# Designing a nanobody against a VapC family toxin

The target is a VapC family toxin from a type II toxin-antitoxin system of Myxococcales.

Target sequence: MRLLLDTCALLWFVDDADQLSATARQQLADGDNEVFVSVASYWEIVIKYHKGRLELPCEPDEWFSAAVAEDALLDVEAPDITALHRLGSPGEHKDPFDRLLIATASRLDLAIVTSDVRFAPYGVKVVW

Starting nanobody, numbered sequentially along the chain: EVQLVESGGGLVQAGGSLRLSCVASGIIIARVGMAWYRQPPGNERDWVATIGKFSIDYADSVKGRFTVSRDNAKNTLYLQMNSLEPEDTATYYCWDKANEIWGQGTLVTVSS

Structure prediction before any mutation:
């Protein structure tokens, strides 16, 4: 499977946190799966860190670089500006970072690793 | 299929050193919480160490003597054991948190 972590799932994955579901944990560990992260999640993390709403064991750039390298994660290239535009109606989910993740997953045919039920109505495959 | 294979155990004199290896297949160890446990003869498994992304935690009984590391390119977890004591005699296991899978273990015997 080709998996895209949402921001919360990324944080829980790197921290090895119990909030990560058993299914998500097993899928992310599976050597047959490719695991992707987006700069959108990094940007959201940076914003929350600077607002004092997120604690990290080190600076956000160091944290993200370590997560990508040490966890054998694949970084997603630049956002798809066409997919972002065509994501369309604002609907029920207003978070711009989540909308960017949805557009990326839809274009690249990735399943999103997320506990957020609001991703499913966009027609992306969800793993949890 | 997830498999963990420990090796490097053996007989060693007190004060000596050993390096244990745990080779993983079916998982990518960079993506999973890993730990070392040991089971002394006739006793329950005791936690030895856990390796995380930004920290490594050790049981008080092994701090300063044991070092956990990993080589992601080889998909291998290591336990370097120095200044071994007879009380360190046990079967040593690596543990995969994602699948809750144990290796088969490697026996370490420390003689006085």
């Amino acid at each position: 499977m080709r998996l895209l972590l949402d921001t919360c799932a990324l944080l829980w994955f790197v921290d090895d946190a119990d909030q990560l579901s058993a299914t998500a944990r097993q899928q992310l560990a599976d050597g047959d799966n490719e695991v992707f992260v987006s700069v959108a999640s990094y940007w959201e993390i940076v914003i929350k860190y600077h607002k004092g709403r997120l604690e990290l064991p080190c600076e956000p750039d160091e944290w993200f670089s370590a997560a990508v390298a040490e966890d054998a994660l694949l970084d997603v290239e630049a956002p798809d500006i066409t997919a972002l535009h065509r994501l369309g109606s604002p609907g029920e989910h207003k978070d711009p970072f989540d909308r960017l993740l949805i557009a990326t997953a839809s274009r690249l045919d990735l399943a999103i690793v997320t506990s957020d039920v609001r991703f499913a109505p966009y027609g992306v495959k969800v793993v949890w | 299929e997830v498999q963990l294979v420990e090796s490097g155990g053996g007989l060693v004199q007190a004060g000596g050193s050993l390096r244990l290896s745990c080779v993983a297949s079916g998982i990518i160890i960079a993506r999973v919480g890993m730990a070392w446990y040991r089971q002394p003869p006739g006793n329950e498994r005791d936690w030895v160490a856990t390796i995380g992304k930004f920290s490594i935690d050790y049981a008080d009984s092994v701090k300063g003597r044991f070092t956990v590391s990993r080589d992601n390119a080889k998909n291998t977890l290591y336990l370097q054991m120095n200044s071994l004591e007879p009380e360190d005699t046990a079967t040593y296991y690596c543990w995969d948190k994602a699948n809750e899978i144990w290796g088969q273990g490697t026996l370490v015997t420390v003689s006085s």

All structures and binding effects described here are computed predictions, and none has been measured.

## 1. Variant N99F

Asn99, in the binder's CDR3, only grazes target Gln26. Changing it to phenylalanine is predicted to strengthen binding, and this variant becomes the running best.

The ring packs against Gln26. Nearby, binder Ala98 gains a backbone hydrogen bond to Gln26, and binder Lys97 packs against target Arg25. A broad, flat side chain probably helps seat CDR3 on this target helix.

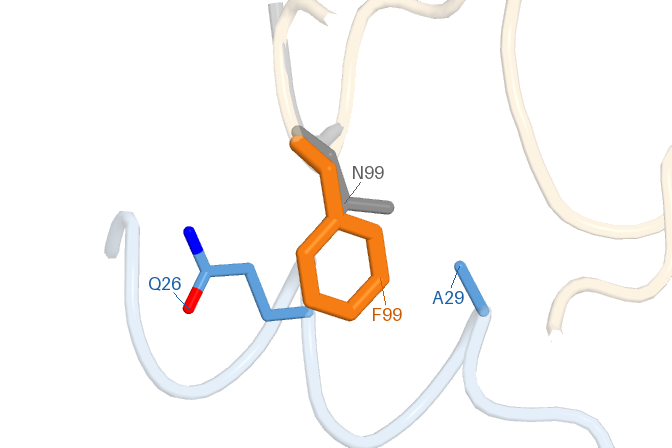
N99F beside target Gln26 and Ala29, with the old side chain gray, the new one orange and target residues blue. In every panel, a dashed line is a polar contact in that particular model; the description keeps to bonds found in a majority of the models.

## 2. Variant R31F

Binder Arg31, in CDR1, packs against target Phe13, Leu28, Val35 and Ala72, and hydrogen-bonds to the backbone of target Leu28, Asn33 and Ala72. Phenylalanine here is predicted to be very damaging.

No reliable bound arrangement emerges. Arginine combines a greasy stem with a tip that donates several hydrogen bonds, and phenylalanine can likely replace only the stem.

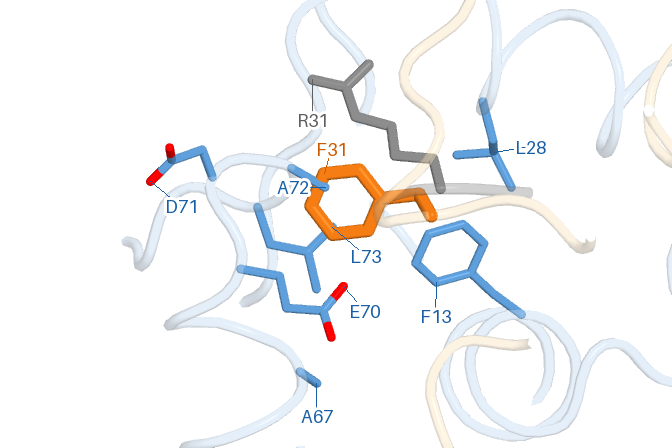
R31F laid onto the earlier design's pose, near target Phe13, Leu28, Asp71 and Ala72.

## 3. Variant I28N, G33L

Both changes lie in CDR1. Binder Ile28 packs on target Gly31 and shares a backbone hydrogen bond with target Ala29, while binder Gly33 hardly reaches target Asp16. The pair is predicted to be helpful and is carried forward.

Asn28 keeps the backbone bond but gives up the packing, and Leu33 now rests against Asp16. Binder Lys53 loses a salt bridge to target Glu70. The added contact at 33 may outweigh these losses, but neither change can be credited separately.

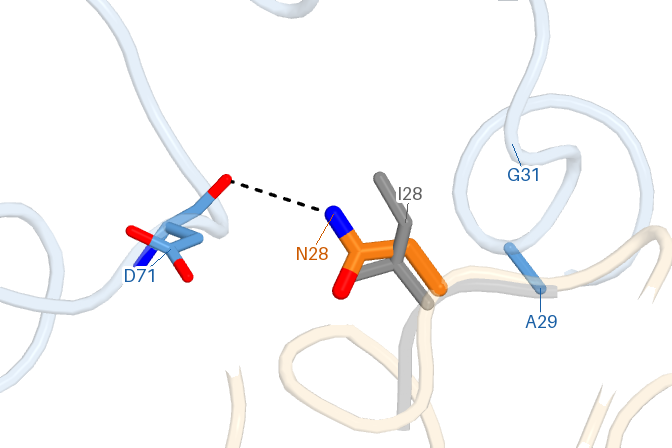
I28N with target Ala29, Gly31 and Asp71.

## 4. Variant L33T

Threonine replaces binder Leu33, which packs on target Asp16. The change is predicted to be harmless but brings no clear gain, so the running best keeps leucine.

Thr33 hydrogen-bonds to Asp16, and binder Lys97 gains packing and a salt bridge with the same aspartate. Binder Phe54, however, loses contact with target Pro57. A hydroxyl suits a carboxylate, but the gains and losses seem to cancel.

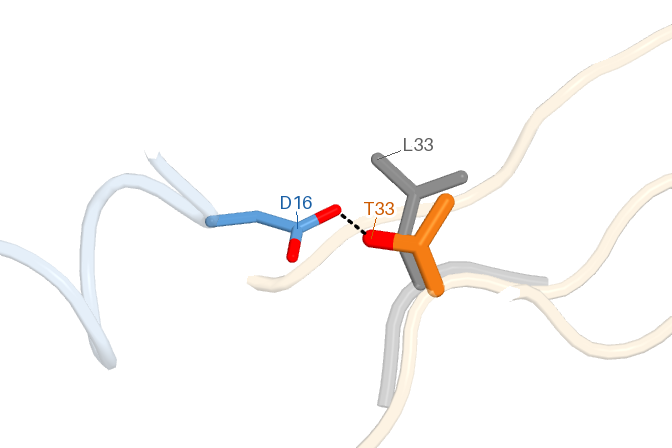
L33T next to target Asp16.

## 5. Variant R31Y

In the running best, binder Arg31 lies against target Phe13, Leu28, Val35 and Ala72 and bonds to the backbone of target Leu28, Asp30, Asn33 and Ala72. With tyrosine in its place, the design ranks worse and the change is dropped.

Tyr31 packs on Phe13 and Val35 but makes none of those hydrogen bonds. One hydroxyl on a rigid ring apparently cannot stand in for arginine's multi-pronged tip.

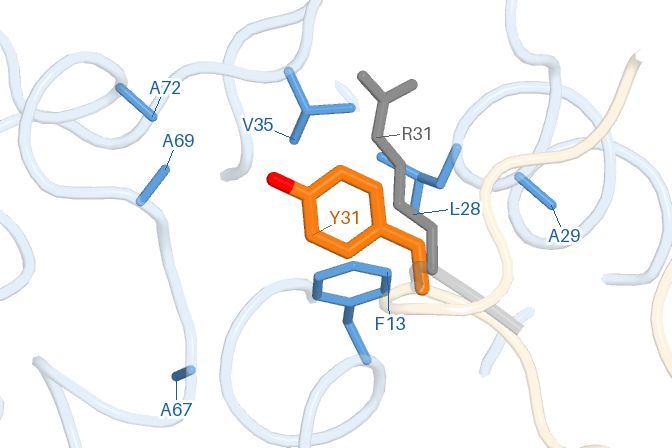
R31Y among target Phe13, Leu28, Val35 and Ala72.

## 6. Variant K97Y, F99L

Binder Lys97 forms a salt bridge with target Asp18, bonds to the backbone of target Asp16 and packs on target Arg25 despite their like charges. Binder Phe99 rests on target Gln26. Together, these CDR3 changes are predicted to weaken binding sharply, and neither is kept.

Tyr97 finds no lasting partner. Leu99 still packs on Gln26, but binder Ala98 loses its backbone bond there. Removing a positive charge beside two aspartates is a plausible cost, though both changes may contribute.

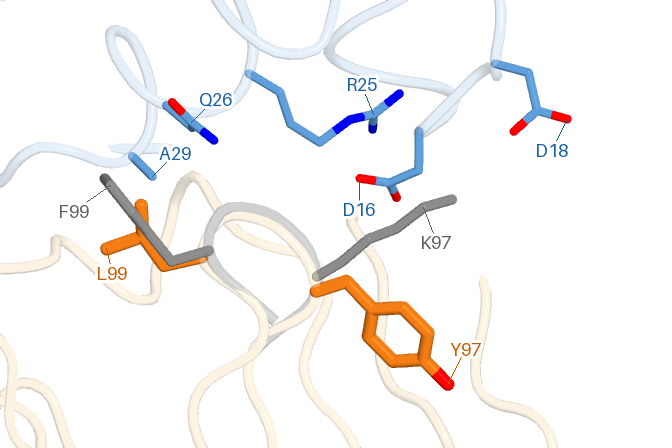
K97Y and F99L with target Asp16, Asp18, Arg25 and Gln26.

## 7. Variant L33S, F99Y

This variant alters binder Leu33, which touches target Asp16, and binder Phe99, which touches target Gln26. The combination is predicted to be tolerated, leaving the running best unchanged.

Ser33 hydrogen-bonds to Asp16, and Tyr99 preserves the ring's packing. As with threonine at 33, binder Lys97 gains a salt bridge to Asp16 while binder Phe54 leaves target Pro57. Binder Lys53 also bonds to the backbone of target Ala67. The exchange again looks roughly even.

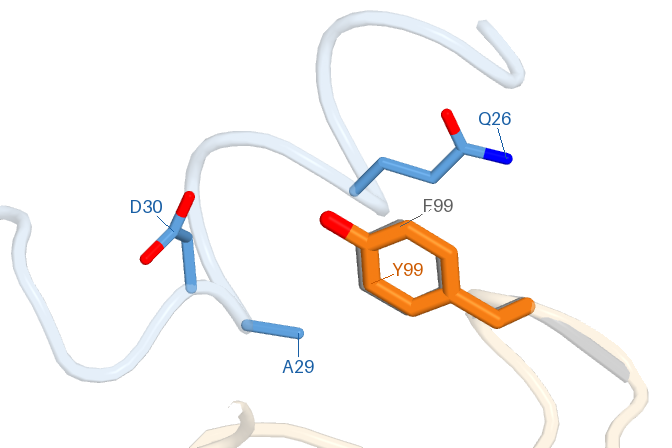
F99Y near target Gln26, Ala29 and Asp30.

## 8. Variant R31F, L33N

Phenylalanine replaces binder Arg31, with its hydrophobic contacts and bonds to the target backbone, while asparagine replaces binder Leu33 beside target Asp16. The variant ranks far worse and is set aside.

This time Phe31 is modelled against target Phe13, Leu28, Val35 and Leu73, without hydrogen bonds. Asn33 both packs on and bonds to Asp16, which also gains a salt bridge from binder Lys97. Since R31F alone is predicted to be very damaging, the missing arginine is the likely cause.

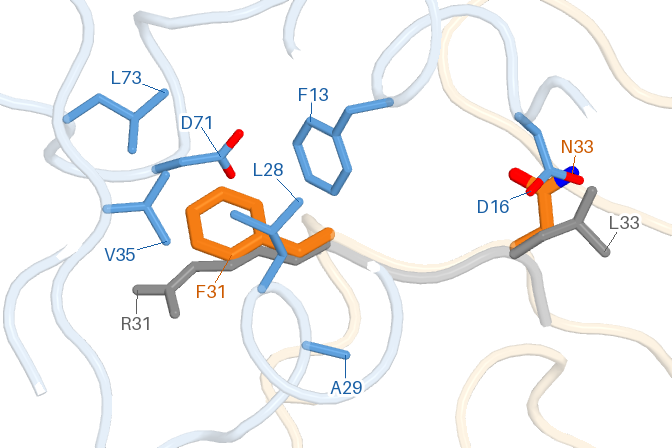
R31F and L33N with target Phe13, Asp16, Leu28, Val35 and Leu73.

## 9. Variant F99L

Binder Phe99, packed on target Gln26, now becomes leucine with no accompanying change. This is predicted to be harmful, so phenylalanine stays.

Leucine still touches Gln26, but the backbone bond from binder Ala98 to that residue disappears, as in variant 6. Hydrophobicity alone seems insufficient, and an aromatic ring may hold the loop in a better position.

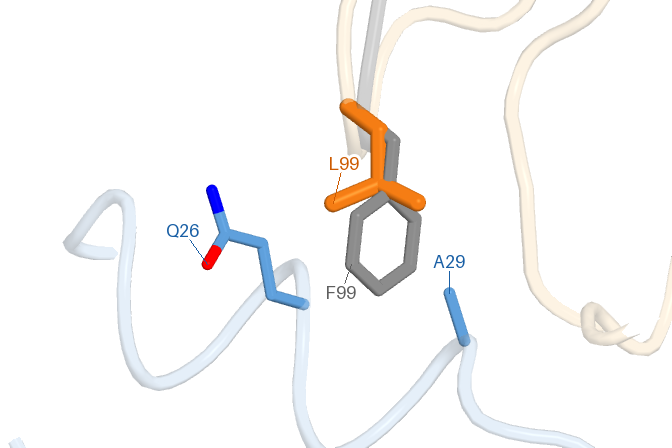
F99L beside target Gln26 and Ala29.

## 10. Variant I27V

Binder Ile27, in CDR1, just brushes target Ala29 and Gly31 in this model. Shortening it to valine is predicted to be neutral, and the running best retains isoleucine.

Val27 packs on Ala29, as does binder Phe99, and the binder's framework residue Asn72 bonds to the backbone of target Glu70. These extra contacts bring no evident benefit. Either branched side chain seems adequate here.

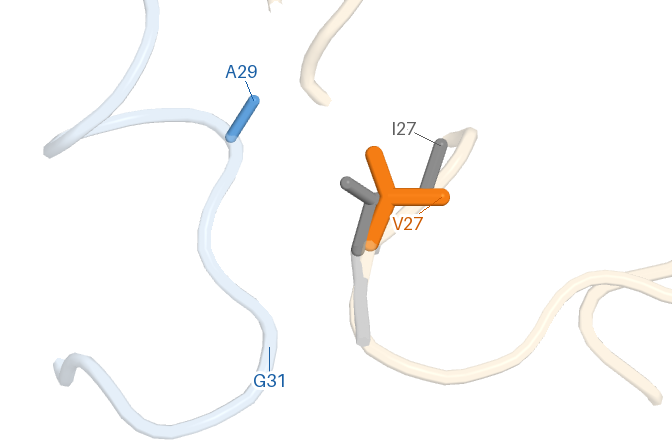
I27V with target Ala29 and Gly31.

## 11. Variant L33T, K53R, F54R

Binder Leu33 packs on target Asp16. In CDR2, Lys53 touches target Val14 and makes a backbone hydrogen bond to Asp16, while Phe54 covers target Val14, Pro57, Cys58, Trp63 and Ala66. The three changes together are predicted to be advantageous, giving a new running best.

Thr33 hydrogen-bonds to Asp16, and binder Arg53 and Lys97 both form salt bridges with it. Arg53 also packs on target Phe13 and Asp71 and bonds to the Phe13 backbone. Arg54 keeps the Val14 contact and pairs with Asp71.

Matching the acidic surface apparently repays the lost hydrophobic packing. Because L33T alone is predicted to be neutral, the arginines probably matter, although their shares cannot be separated.

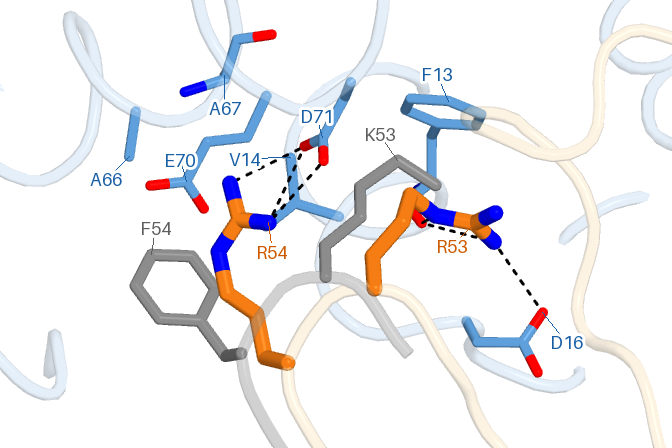
F54R and K53R among target Phe13, Val14, Asp16 and Asp71.

## 12. Variant I27F, N28Y, R53K

Binder Ile27 packs on target Ala29, and binder Asn28 bonds to it backbone to backbone. Binder Arg53 touches target Phe13, Asp16 and Asp71. A large weakening of binding is predicted for this trio, which is discarded.

Phe27 and Tyr28 keep the Ala29 contacts, and Tyr28 adds contacts with target Gly31. Lys53 pairs with Asp71 instead of Asp16. Binder Arg31 loses its packing on target Leu28 and its bond to the target Asp30 backbone, and binder Ala30 leaves Asp71. Two bulky rings may shift CDR1, but the lysine could share the blame.

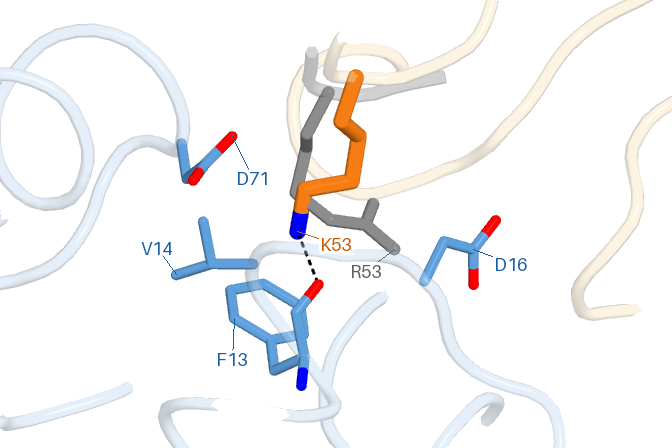
R53K with target Phe13, Val14, Asp16 and Asp71.

## 13. Variant R54Q, F99Y

Binder Arg54 packs on target Val14 and forms a salt bridge with target Asp71, while binder Phe99 lies on target Gln26. Changing both is predicted to be strongly harmful, and the running best stands.

Gln54 retains the packing but lacks the charge to pair with Asp71. Tyr99 keeps its contact and adds a bond to the Gln26 backbone. As tyrosine appears tolerated in variant 7, the lost salt bridge is the likelier explanation.

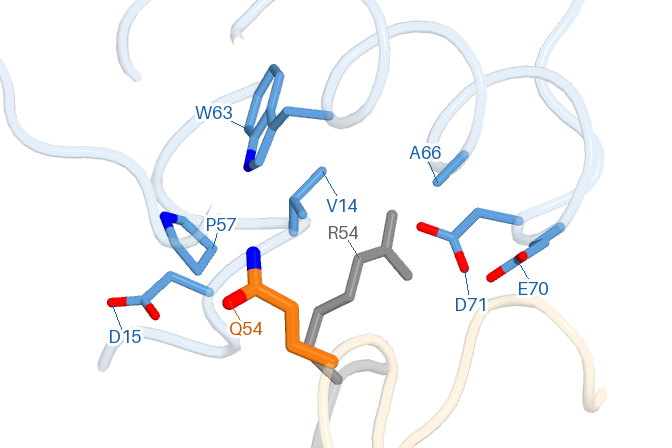
R54Q near target Val14, Trp63, Glu70 and Asp71.

## 14. Variant I27T, R31V, R53Y

These changes replace binder Ile27, which touches target Ala29, binder Arg31, with its bonds to the target backbone, and binder Arg53, which pairs with target Asp16. The result ranks far worse and goes no further.

The complex cannot be modelled with confidence, so there are no new contacts to interpret. Losing Arg31 may be enough, given the earlier variants, but the other changes are not tested alone.

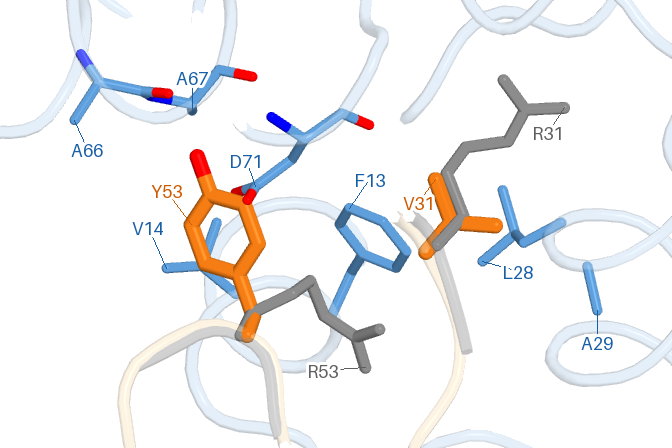
R31V and R53Y laid onto the earlier design's pose, near target Phe13, Val14, Leu28 and Asp71.

## 15. Variant A30K, R54V, K97Q

Binder Ala30 packs on target Asp71, binder Arg54 pairs with Asp71 and touches target Val14, and binder Lys97 pairs with target Asp16 beside target Arg25. The combination is predicted to be severely damaging and is not adopted.

Lys30 packs on target Glu70 and Asp71 and bonds to the Glu70 backbone. Gln97 hydrogen-bonds to Arg25, while Val54 scarcely reaches Val14. The salt bridges from binder positions 53, 54 and 97 all vanish, which probably outweighs any relief of repulsion near Arg25.

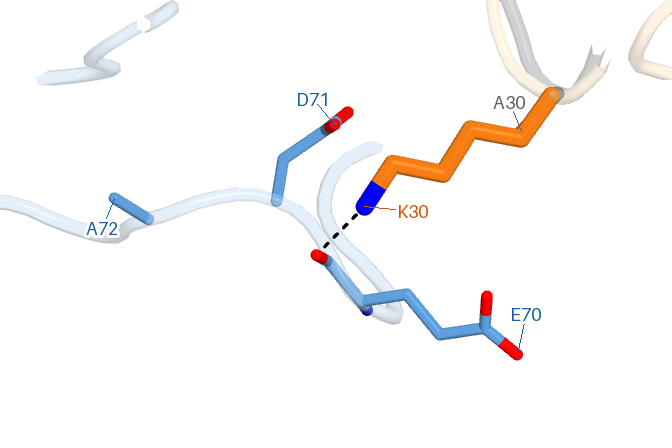
A30K with target Glu70, Asp71 and Ala72.

## 16. Variant V32D, F99Y

Binder Val32, in CDR1, packs on target Ala29, and binder Phe99 packs on target Gln26. This pair of changes is predicted to weaken binding greatly, so neither is retained.

Tyr99 stays on Gln26, but Asp32 makes little contact with Ala29. CDR1 slips along the target: binder Asn28 trades its bond to Ala29 for bonds to target Asp30 and Gly31, and binder Gly26 loses its bond to Gly31. Placing a carboxylate against a nonpolar methyl group is the likely problem.

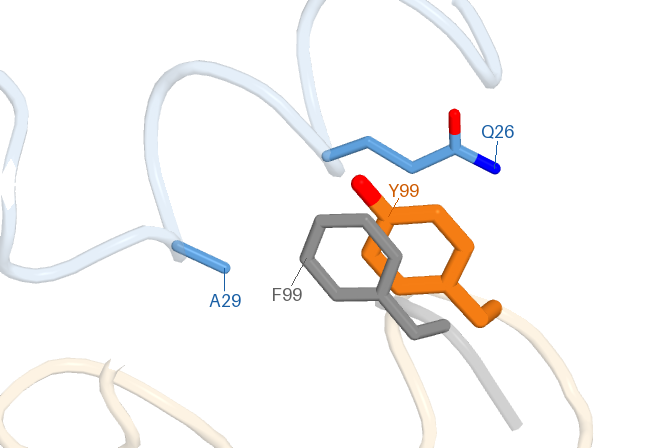
F99Y with target Gln26 and Ala29.

## The resulting design

Variant 11 is the best overall and ranks far better than the start, with a confidently predicted interface. It carries I28N, G33T, K53R, F54R and N99F.

Final sequence: EVQLVESGGGLVQAGGSLRLSCVASGINIARVTMAWYRQPPGNERDWVATIGRRSIDYADSVKGRFTVSRDNAKNTLYLQMNSLEPEDTATYYCWDKAFEIWGQGTLVTVSS

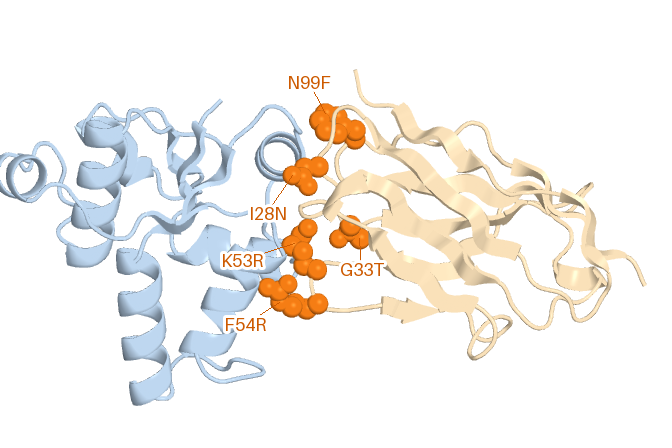
The whole final complex, with the target pale blue, the binder pale orange and the side chains that differ from the start as orange spheres.

## What this target wants from a binder

The predictions favor arginine at binder position 31, where it packs against target Phe13, Leu28 and Val35 while bonding to the surrounding backbone. Every variant that replaces it ranks worse or far worse.

Around it, they favor a CDR1 whose backbone at 26 and 28 bonds to target Gly31 and Ala29, with branched hydrophobic residues at 27 and 32. Position 33 is more forgiving, accepting leucine or a small hydroxyl-bearing side chain beside target Asp16.

They also favor positive charge facing target Asp16 and Asp71, supplied by binder Arg53, Arg54 and Lys97, and an aromatic ring at 99 against target Gln26.

The predictions argue against leucine at 99. With less certainty, because the changes come in groups, they also argue against removing those positive charges, placing an acid at 32, or putting large rings at both 27 and 28.